Substitutions in a nanobody against small ribosomal subunit protein bS6 from Parafilimonas

Target sequence: MNNYELMVIFTPVLSDDEFKAVQKKYADFVTENEGSVVHSNPWGLKSLAYPIQKKTTGIYWVLEYSAPSSFNEKLKIQLLRDEQVLRHLVTALDKYAVEYNAKKRSGVPTGIEKVEG

Starting nanobody, numbered sequentially along the chain: EVQLVESGGGQVETGGSLRLSCQASGSVFRIRRPAWFRQRPGKEREFVATIPRTSDTTTYGSSVKGRFTISRDNAKSTVYLQMNSLKPEDTAVYYCYALQKSGDSWGQGTQVTVSS

Structure prediction before any mutation:
Amino acid sequence: MNNYELMVIFTPVLSDDEFKAVQKKYADFVTENEGSVVHSNPWGLKSLAYPIQKKTTGIYWVLEYSAPSSFNEKLKIQLLRDEQVLRHLVTALDKYAVEYNAKKRSGVPTGIEKVEG
Amino acid sequence: EVQLVESGGGQVETGGSLRLSCQASGSVFRIRRPAWFRQRPGKEREFVATIPRTSDTTTYGSSVKGRFTISRDNAKSTVYLQMNSLKPEDTAVYYCYALQKSGDSWGQGTQVTVSS
């Protein structure tokens, strides 16, 4: 079991219900393949730094999960086949990154020099 | 290059109706993936409606479903948004969006204000 972060950029023409449905689709895919979802973070509609598939805007979603390392190949295949997905990135997270993300979600200050107390 | 120009915005009372129009110009007469978005005060731009390529399902944001209707007239290169039963929460700048072979395009936006 390793920790990962998936970032997906979807087509901007998704309704809020469709955006919830695709989030559920991929979160369920994780749990159905011996994984666990740690956090789902819909960033929403954002301008792209450069065009992707001739689009200048996309809907961002970030999923933190744990899964066997063999799972990511299956996940990437599903993402590449999905016409709603413009781009994806899977990044491995170490224990420090996992702890940092958890602190941000809980509202703990992330200014490290002020945490020494 | 496709240019999109919205019109039909304005002020209307709660419960009223407005129809927005989006005229495409330039070298393109058919809008491939038309959509409407809006930006409410202090909020990020959000999806309102689209006409998918398959005619079986137009799709709507949950807050406008049943009240708004997207339609198109390809002969006029125009997309419409019929807005009925308007609420103060519908106050926003409304944007036309289109995907063409040359890429996507956004209009300048038209203001809709719904008074209580």
């Amino acid at each position: 079991m390793n920790n990962y972060e998936l970032m997906v950029i979807f087509t901007p023409v998704l309704s809020d219900d469709e955006f919830k449905a695709v989030q559920k689709k991929y979160a369920d895919f994780v749990t159905e393949n011996e994984g666990s979802v740690v956090h789902s973070n819909p960033w929403g509609l954002k301008s792209l730094a450069y065009p992707i598939q001739k689009k200048t805007t996309g809907i961002y979603w970030v999923l933190e999960y744990s899964a066997p390392s063999s799972f990511n190949e299956k996940l990437k295949i599903q993402l590449l086949r999905d016409e709603q997905v413009l781009r994806h990135l899977v990044t491995a997270l170490d224990k420090y990154a996992v702890e940092y993300n958890a602190k941000k979600r809980s509202g703990v200050p992330t200014g490290i020099e002020k945490v020494e107390g | 290059e496709v240019q999109l120009v919205e019109s039909g915005g304005g002020q209307v009372e709660t419960g009223g109706s407005l129809r927005l129009s989006c005229q495409a110009s330039g070298s393109v007469f058919r809008i491939r993936r038309p959509a409407w978005f809006r930006q409410r005060p202090g909020k990020e731009r959000e999806f309102v409606a689209t006409i998918p390529r398959t005619s079986d399902t137009t799709t709507y944001g949950s807050s406008v479903k049943g009240r708004f209707t997207i339609s198109r007239d390809n002969a006029k290169s125009t997309v419409y948004l019929q807005m009925n039963s308007l609420k103060p929460e519908d106050t926003a700048v409304y944007y036309c969006y289109a995907l063409q072979k040359s890429g996507d395009s956004w209009g300048q936006g038209t203001q809709v204000t719904v008074s209580s």

All structures and effects on binding described here were predicted by computer, not measured in a laboratory.

1. The first variant had asparagine in place of the binder's Arg33, isoleucine in place of Thr59, tryptophan in place of Tyr97 and threonine in place of Asp104. Predicted affinity was lower than for the starting design, which remained the baseline. No reliable pose emerged. Asp104, in the CDR3 loop, had hydrogen-bonded to target Lys54 and Thr56, and Tyr97 had rested against target Val13, but no single substitution could be blamed.

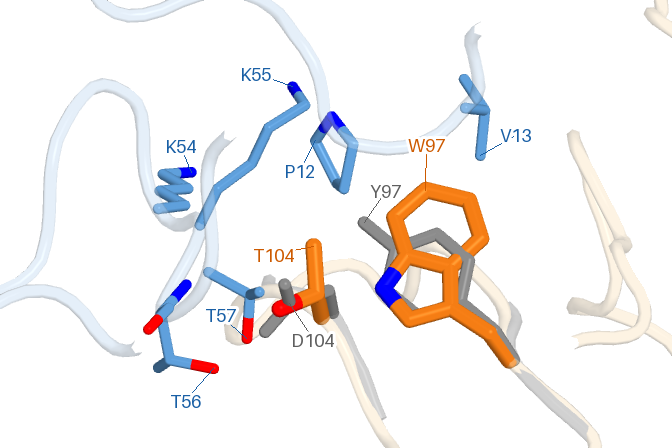
Threonine in place of Asp104 and tryptophan in place of Tyr97, overlaid on the earlier pose near target Val13 and Lys54 to Thr57, with old side chains gray, new ones orange and target residues blue. Dashes in these pictures mark polar contacts in a single prediction; the text goes by what most predictions agree on, which may be fewer bonds.

2. With tryptophan in place of Arg33, threonine in place of Ala35, glutamine in place of Leu99 and glutamate in place of Gly103, the modelled interaction got weaker. The binder's placement became uncertain. Leu99 had lain against target Lys55, whose long hydrocarbon stem may suit leucine better than polar glutamine.

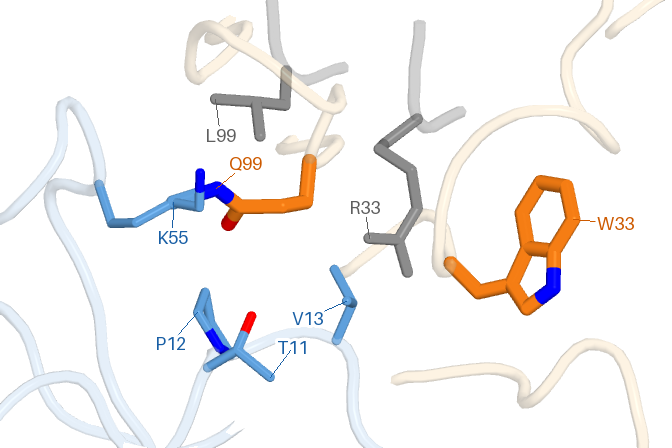
Glutamine in place of Leu99 and tryptophan in place of Arg33, with target Pro12, Val13 and Lys55.

3. Lysine in place of Arg33, in CDR1, raised predicted affinity, and this variant became the baseline. Arginine had only grazed target Val13, and lysine made no steady contact. However, binder Ala35 now packed against Val13, and Asp104 against target Thr56. The slimmer side chain may have let the surfaces settle closer.

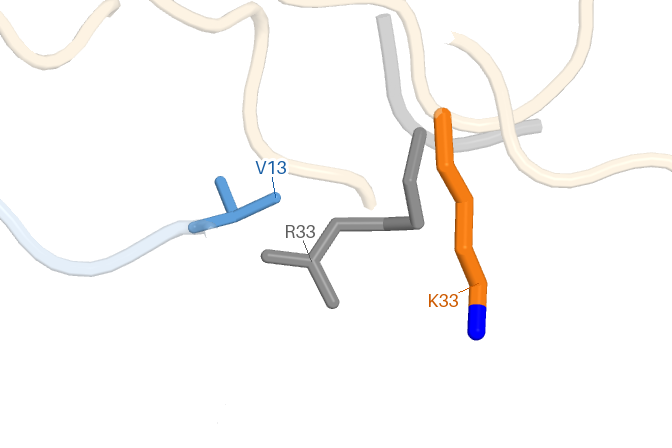
Lysine in place of Arg33, with target Val13.

4. Arginine in place of Gly103 made the modelled interaction much weaker, leaving no dependable pose. This CDR3 glycine had brushed target Lys54. A large positive side chain could have crowded or repelled that lysine, or the loop may have needed glycine's flexibility.

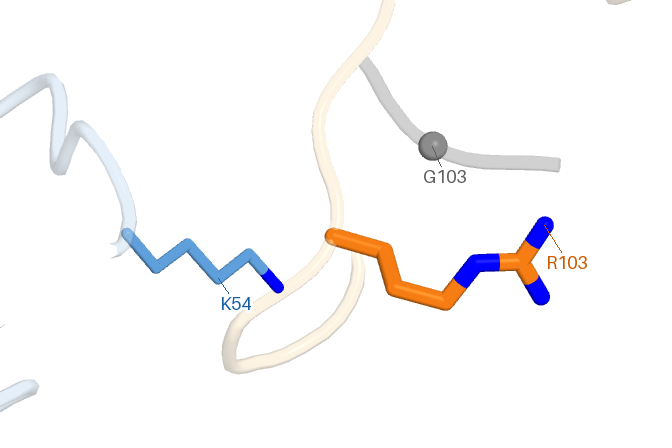
Arginine in place of Gly103, with target Lys54.

5. A variant with valine in place of Thr59, aspartate in place of Leu99, leucine in place of Lys101 and asparagine in place of Gly103 was far inferior by the score. It could not be placed with confidence. Aspartate might have paired with target Lys55, but any such attraction failed to rescue a CDR3 altered at three contact positions.

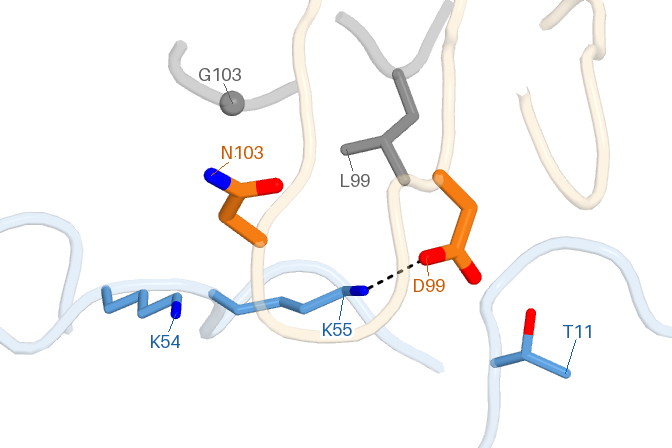
Aspartate in place of Leu99 and asparagine in place of Gly103, with target Lys54 and Lys55.

6. Next came valine in place of Ala35, isoleucine in place of Thr50, glycine in place of Thr59 and phenylalanine in place of Tyr97. The modelled interface deteriorated sharply, and the pose was unresolved. Binder positions 35, 50 and 97 had all met target Val13, so added bulk at the first two may have overfilled the space around it.

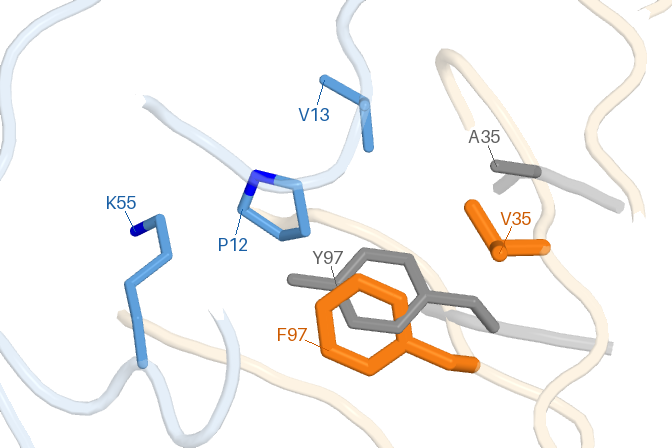
Phenylalanine in place of Tyr97 and valine in place of Ala35, with target Pro12 and Val13.

7. With histidine in place of Thr59, the nanobody was expected to be a much weaker binder. This CDR2 threonine had only skimmed target Ser15 and Glu18, yet no credible pose survived its replacement. The ring may have been too bulky, although such light contacts hardly explained the loss.

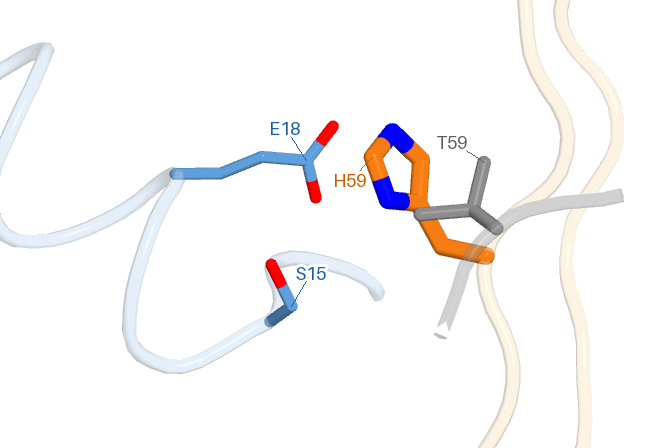
Histidine in place of Thr59, with target Ser15 and Glu18.

8. Tyrosine in place of Thr50, arginine in place of Thr59, isoleucine in place of Tyr97 and isoleucine in place of Leu99 gave far lower predicted affinity. The binding mode was left undefined. The variant gave up the aromatic ring that had covered target Pro12 and Val13, while adding another where a small threonine had fitted against Val13.

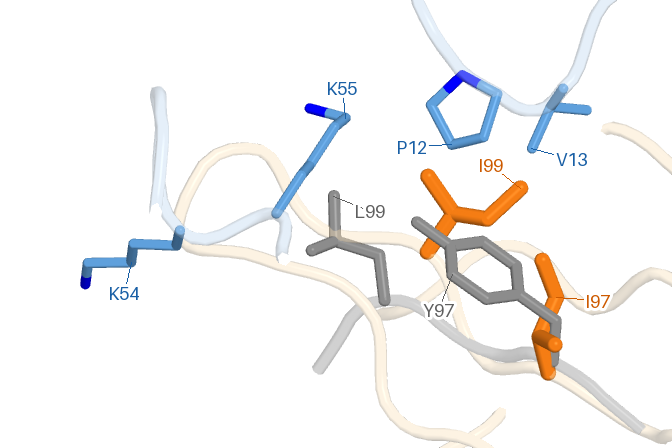
Isoleucine in place of both Leu99 and Tyr97, overlaid on the earlier pose near target Pro12, Val13 and Lys55.

9. This variant carried threonine in place of Ala35, valine in place of Thr50, lysine in place of Leu99 and tyrosine in place of Gly103. Its modelled interaction was much weaker, with no settled pose. Lysine at 99 would have brought a like charge beside target Lys55, though losing Gly103 could have been enough.

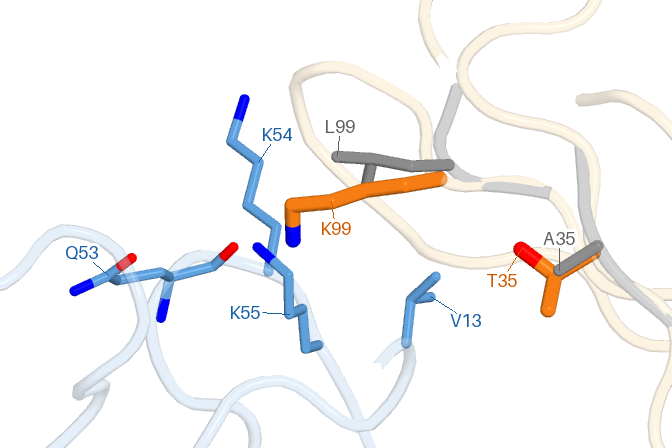
Lysine in place of Leu99 and threonine in place of Ala35, overlaid on the earlier pose near target Val13 and Lys55.

10. Serine in place of Ala35, tryptophan in place of Tyr97, asparagine in place of Ser102 and alanine in place of Gly103 made the modelled interface deteriorate severely. No trustworthy pose remained. Two substitutions altered the packing around target Val13 and two altered the loop beside target Lys54, so either region could have been responsible.

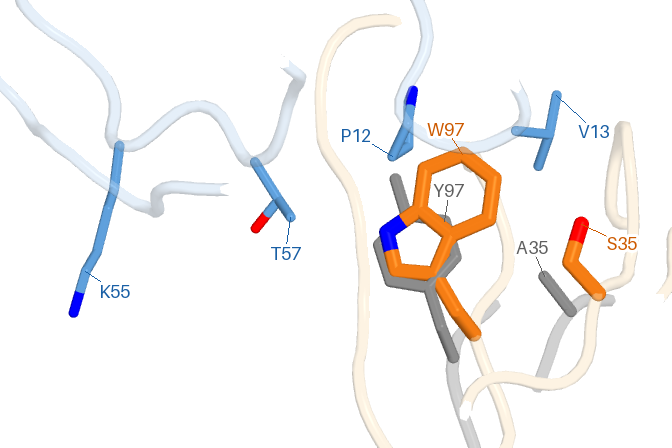
Tryptophan in place of Tyr97 and serine in place of Ala35, with target Pro12, Val13 and Lys55.

11. With serine in place of Gly103, predicted affinity was much lower. The binder again lacked a reliable position. Since small, neutral serine fared badly as arginine had, charge alone was an unlikely explanation. The loop beside target Lys54 probably needed glycine's backbone freedom or its lack of a side chain.

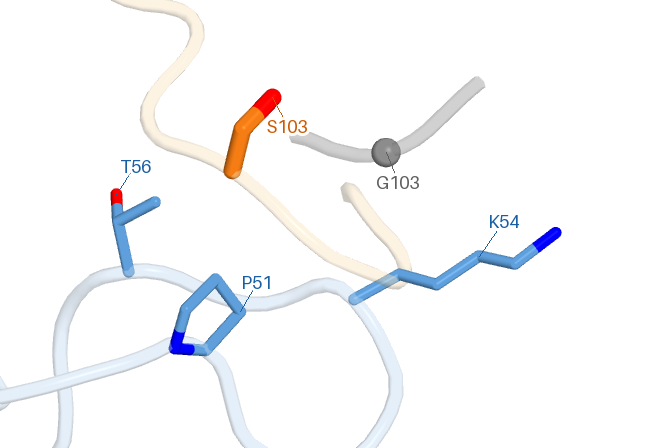
Serine in place of Gly103, overlaid on the earlier pose near target Pro51, Lys54 and Thr56.

12. Valine in place of Pro34, aspartate in place of Thr54, glycine in place of Asp56 and tryptophan in place of Lys101 left predicted affinity about the same, and the baseline was kept. The first three binder positions had no steady target contact before or after. The pose changed, however, and position 101 exchanged a backbone hydrogen bond to target Lys54 for a glancing contact with target Glu83.

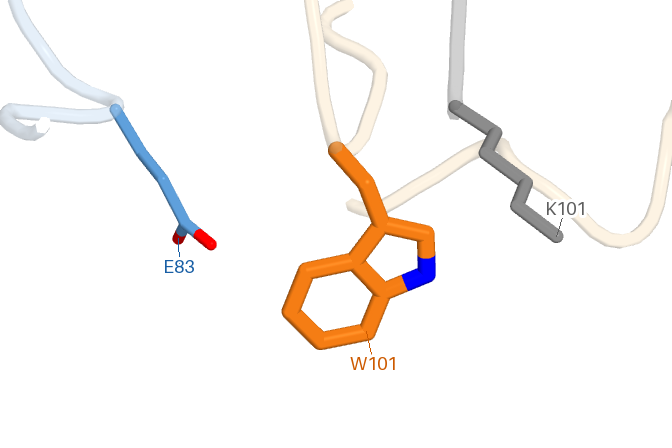
Tryptophan in place of Lys101 near target Glu83, with the old binder overlaid on the new pose.

13. The variant with asparagine in place of Tyr97, serine in place of Leu99, glutamine in place of Ser102 and glutamate in place of Asp104 was expected to be a far weaker binder. Its pose was indeterminate. Smaller polar residues offered less packing surface for target Pro12, Val13 and Lys55, and glutamate may have been too long to preserve the hydrogen bonds to target Thr56.

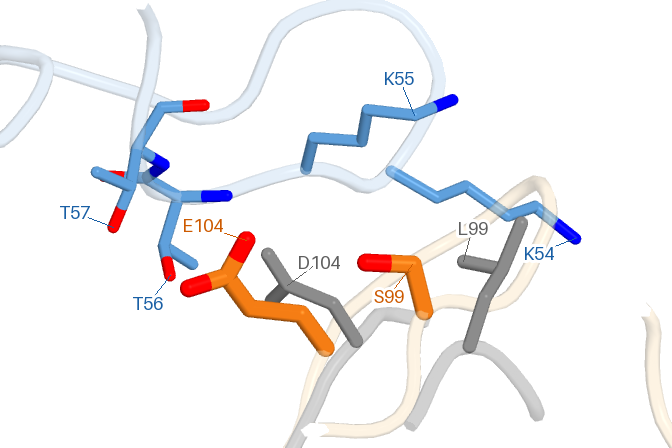
Glutamate in place of Asp104 and serine in place of Leu99, overlaid on the earlier pose near target Lys54 to Thr57.

14. Lysine in place of Ala35, glutamate in place of Tyr97, isoleucine in place of Leu99 and isoleucine in place of Asp104 proved greatly inferior by the score. No convincing pose was found. The earlier arrangement would have put two charges against nonpolar target Val13, and isoleucine's side chain could not hydrogen-bond to target Thr56.

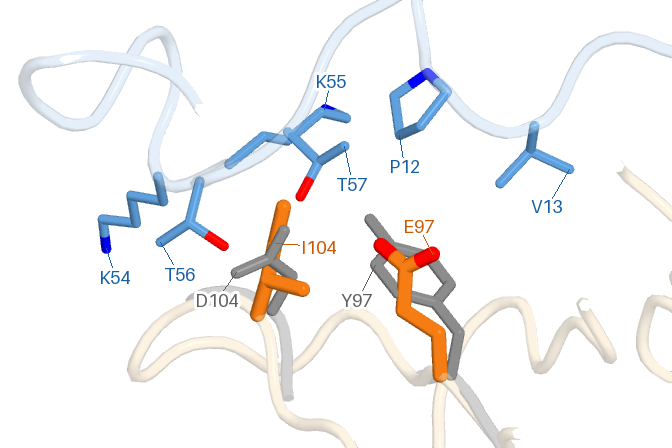
Isoleucine in place of Asp104 and glutamate in place of Tyr97, overlaid on the earlier pose near target Val13 and Thr56.

15. With lysine in place of Thr50, serine in place of Thr59, glutamate in place of Tyr97 and glutamine in place of Asp104, the modelled interaction got far weaker. Placement was again uncertain. Burying charges around target Val13 was probably costly, and neutral glutamine lacked aspartate's attraction to the nearby target lysines.

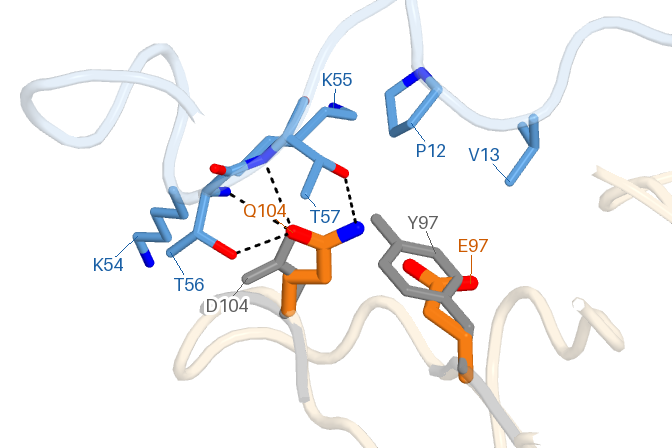
Glutamine in place of Asp104 and glutamate in place of Tyr97, with target Pro12, Val13 and Lys54 to Thr57.

16. Threonine in place of Ser102 lowered predicted affinity. Serine had grazed target Lys54, and threonine grazed target Gln53 as well, while binder Lys33 gained packing against target Val13. However, Lys101 lost its backbone hydrogen bond to Lys54, and Asp104 its packing against target Thr56. The branched side chain may have nudged CDR3 out of alignment.

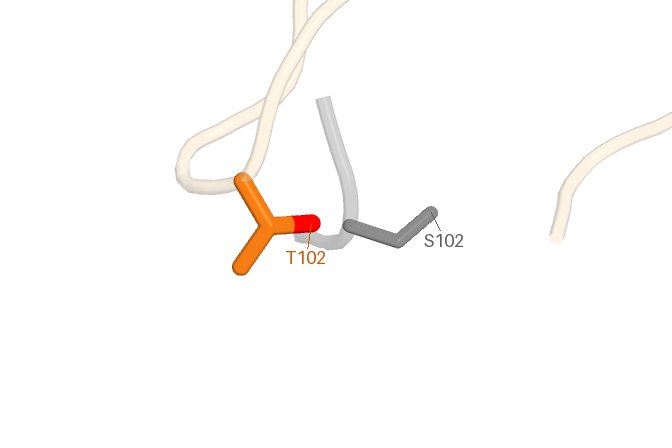
Threonine in place of Ser102, with the old binder overlaid on the new pose.

17. Valine in place of Pro34, serine in place of Pro52, serine in place of Thr54 and leucine in place of Gln100 improved the modelled interface, and all four entered the baseline. None of these binder positions had held a steady target contact, and only Leu100 gained one, a backbone hydrogen bond to target Lys55. The backbone bonds from Lys101 and Asp104 to target Lys54 gave way to bonds from Lys101 to Lys55 and from Gly103 to target Gln53. This realignment of CDR3 may have explained the gain, but could not be traced to one substitution.

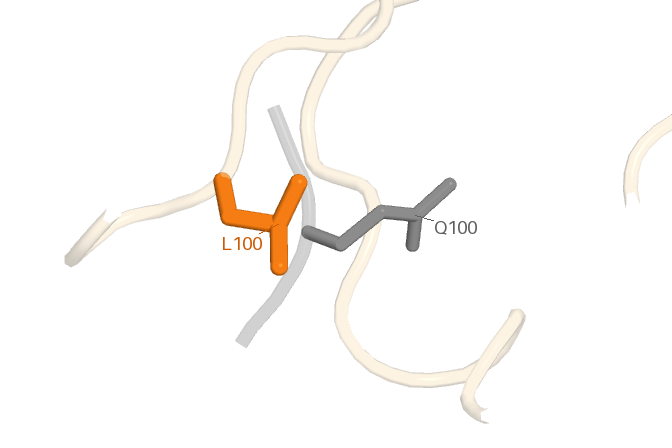
Leucine in place of Gln100, with the old binder overlaid on the new pose.

18. Isoleucine in place of Lys33, glutamine in place of Lys101, glutamine in place of Gly103 and asparagine in place of Asp104 resulted in much lower predicted affinity. No firm pose was obtained. Gly103 had been paired backbone to backbone with target Gln53, and its loss was a likely cause, as was removing the negative charge beside target Lys55.

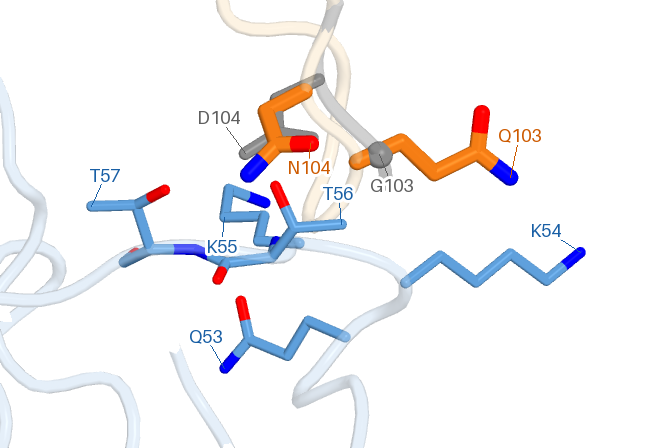
Asparagine in place of Asp104 and glutamine in place of Gly103, overlaid on the earlier pose near target Gln53 to Thr57.

19. With serine in place of Phe29, aspartate in place of Arg32, glycine in place of Asp56 and serine in place of Thr57, the nanobody was expected to be a stronger binder and became the baseline. None of these CDR1 and CDR2 positions touched the target steadily before or after, so contacts did not explain the gain.

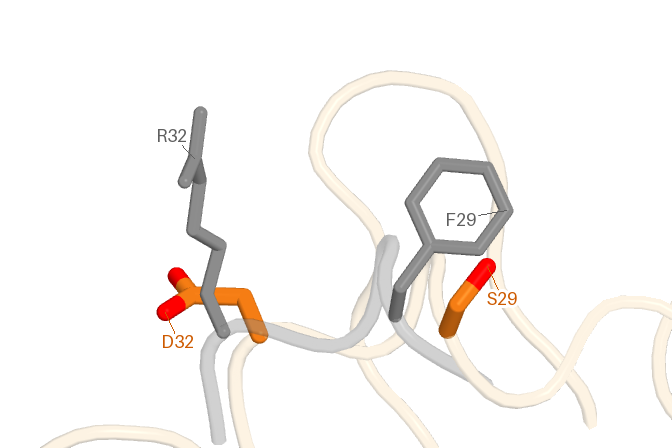
Aspartate in place of Arg32 and serine in place of Phe29, with no target residue close enough to draw.

Variant 19 was the best overall, combining the substitutions of variants 3, 17 and 19. Its predicted affinity was far higher than the starting design's, and its interface was modelled with moderate confidence.

Final sequence: EVQLVESGGGQVETGGSLRLSCQASGSVSRIDKVAWFRQRPGKEREFVATISRSSGSTTYGSSVKGRFTISRDNAKSTVYLQMNSLKPEDTAVYYCYALLKSGDSWGQGTQVTVSS

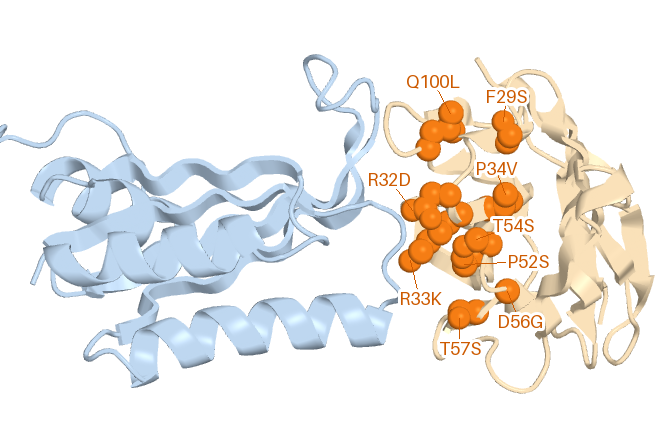
The final complex, with the target pale blue, the binder pale orange and side chains that differ from the start shown as orange spheres.

Against this target, the predictions favored a closely fitting, largely nonpolar surface around target Pro12 and Val13, built from small Ala35 and Thr50, aromatic Phe37, Phe47 and Tyr97, and aliphatic Leu99. In the binder's framework, Phe37 and Arg45 packed against target Leu45, Ser62 hydrogen-bonded to target Asp16, and Trp106 both packed against and hydrogen-bonded to target Thr57.

Target Gln53 to Thr56 was best served by backbone hydrogen bonds from binder positions 100, 101 and 103, leucine at 99 against Lys55, and a short acidic side chain at 104 bonding to Thr56.

The clearest things to avoid, each tested alone, were a side chain at binder position 103, histidine at 59 and, less severely, threonine at 102. Bulk or charge around target Val13 and replacement of Asp104 were also disfavored, though only in combination with other changes. The predicted gains all came from positions that had previously made little or no contact with the target.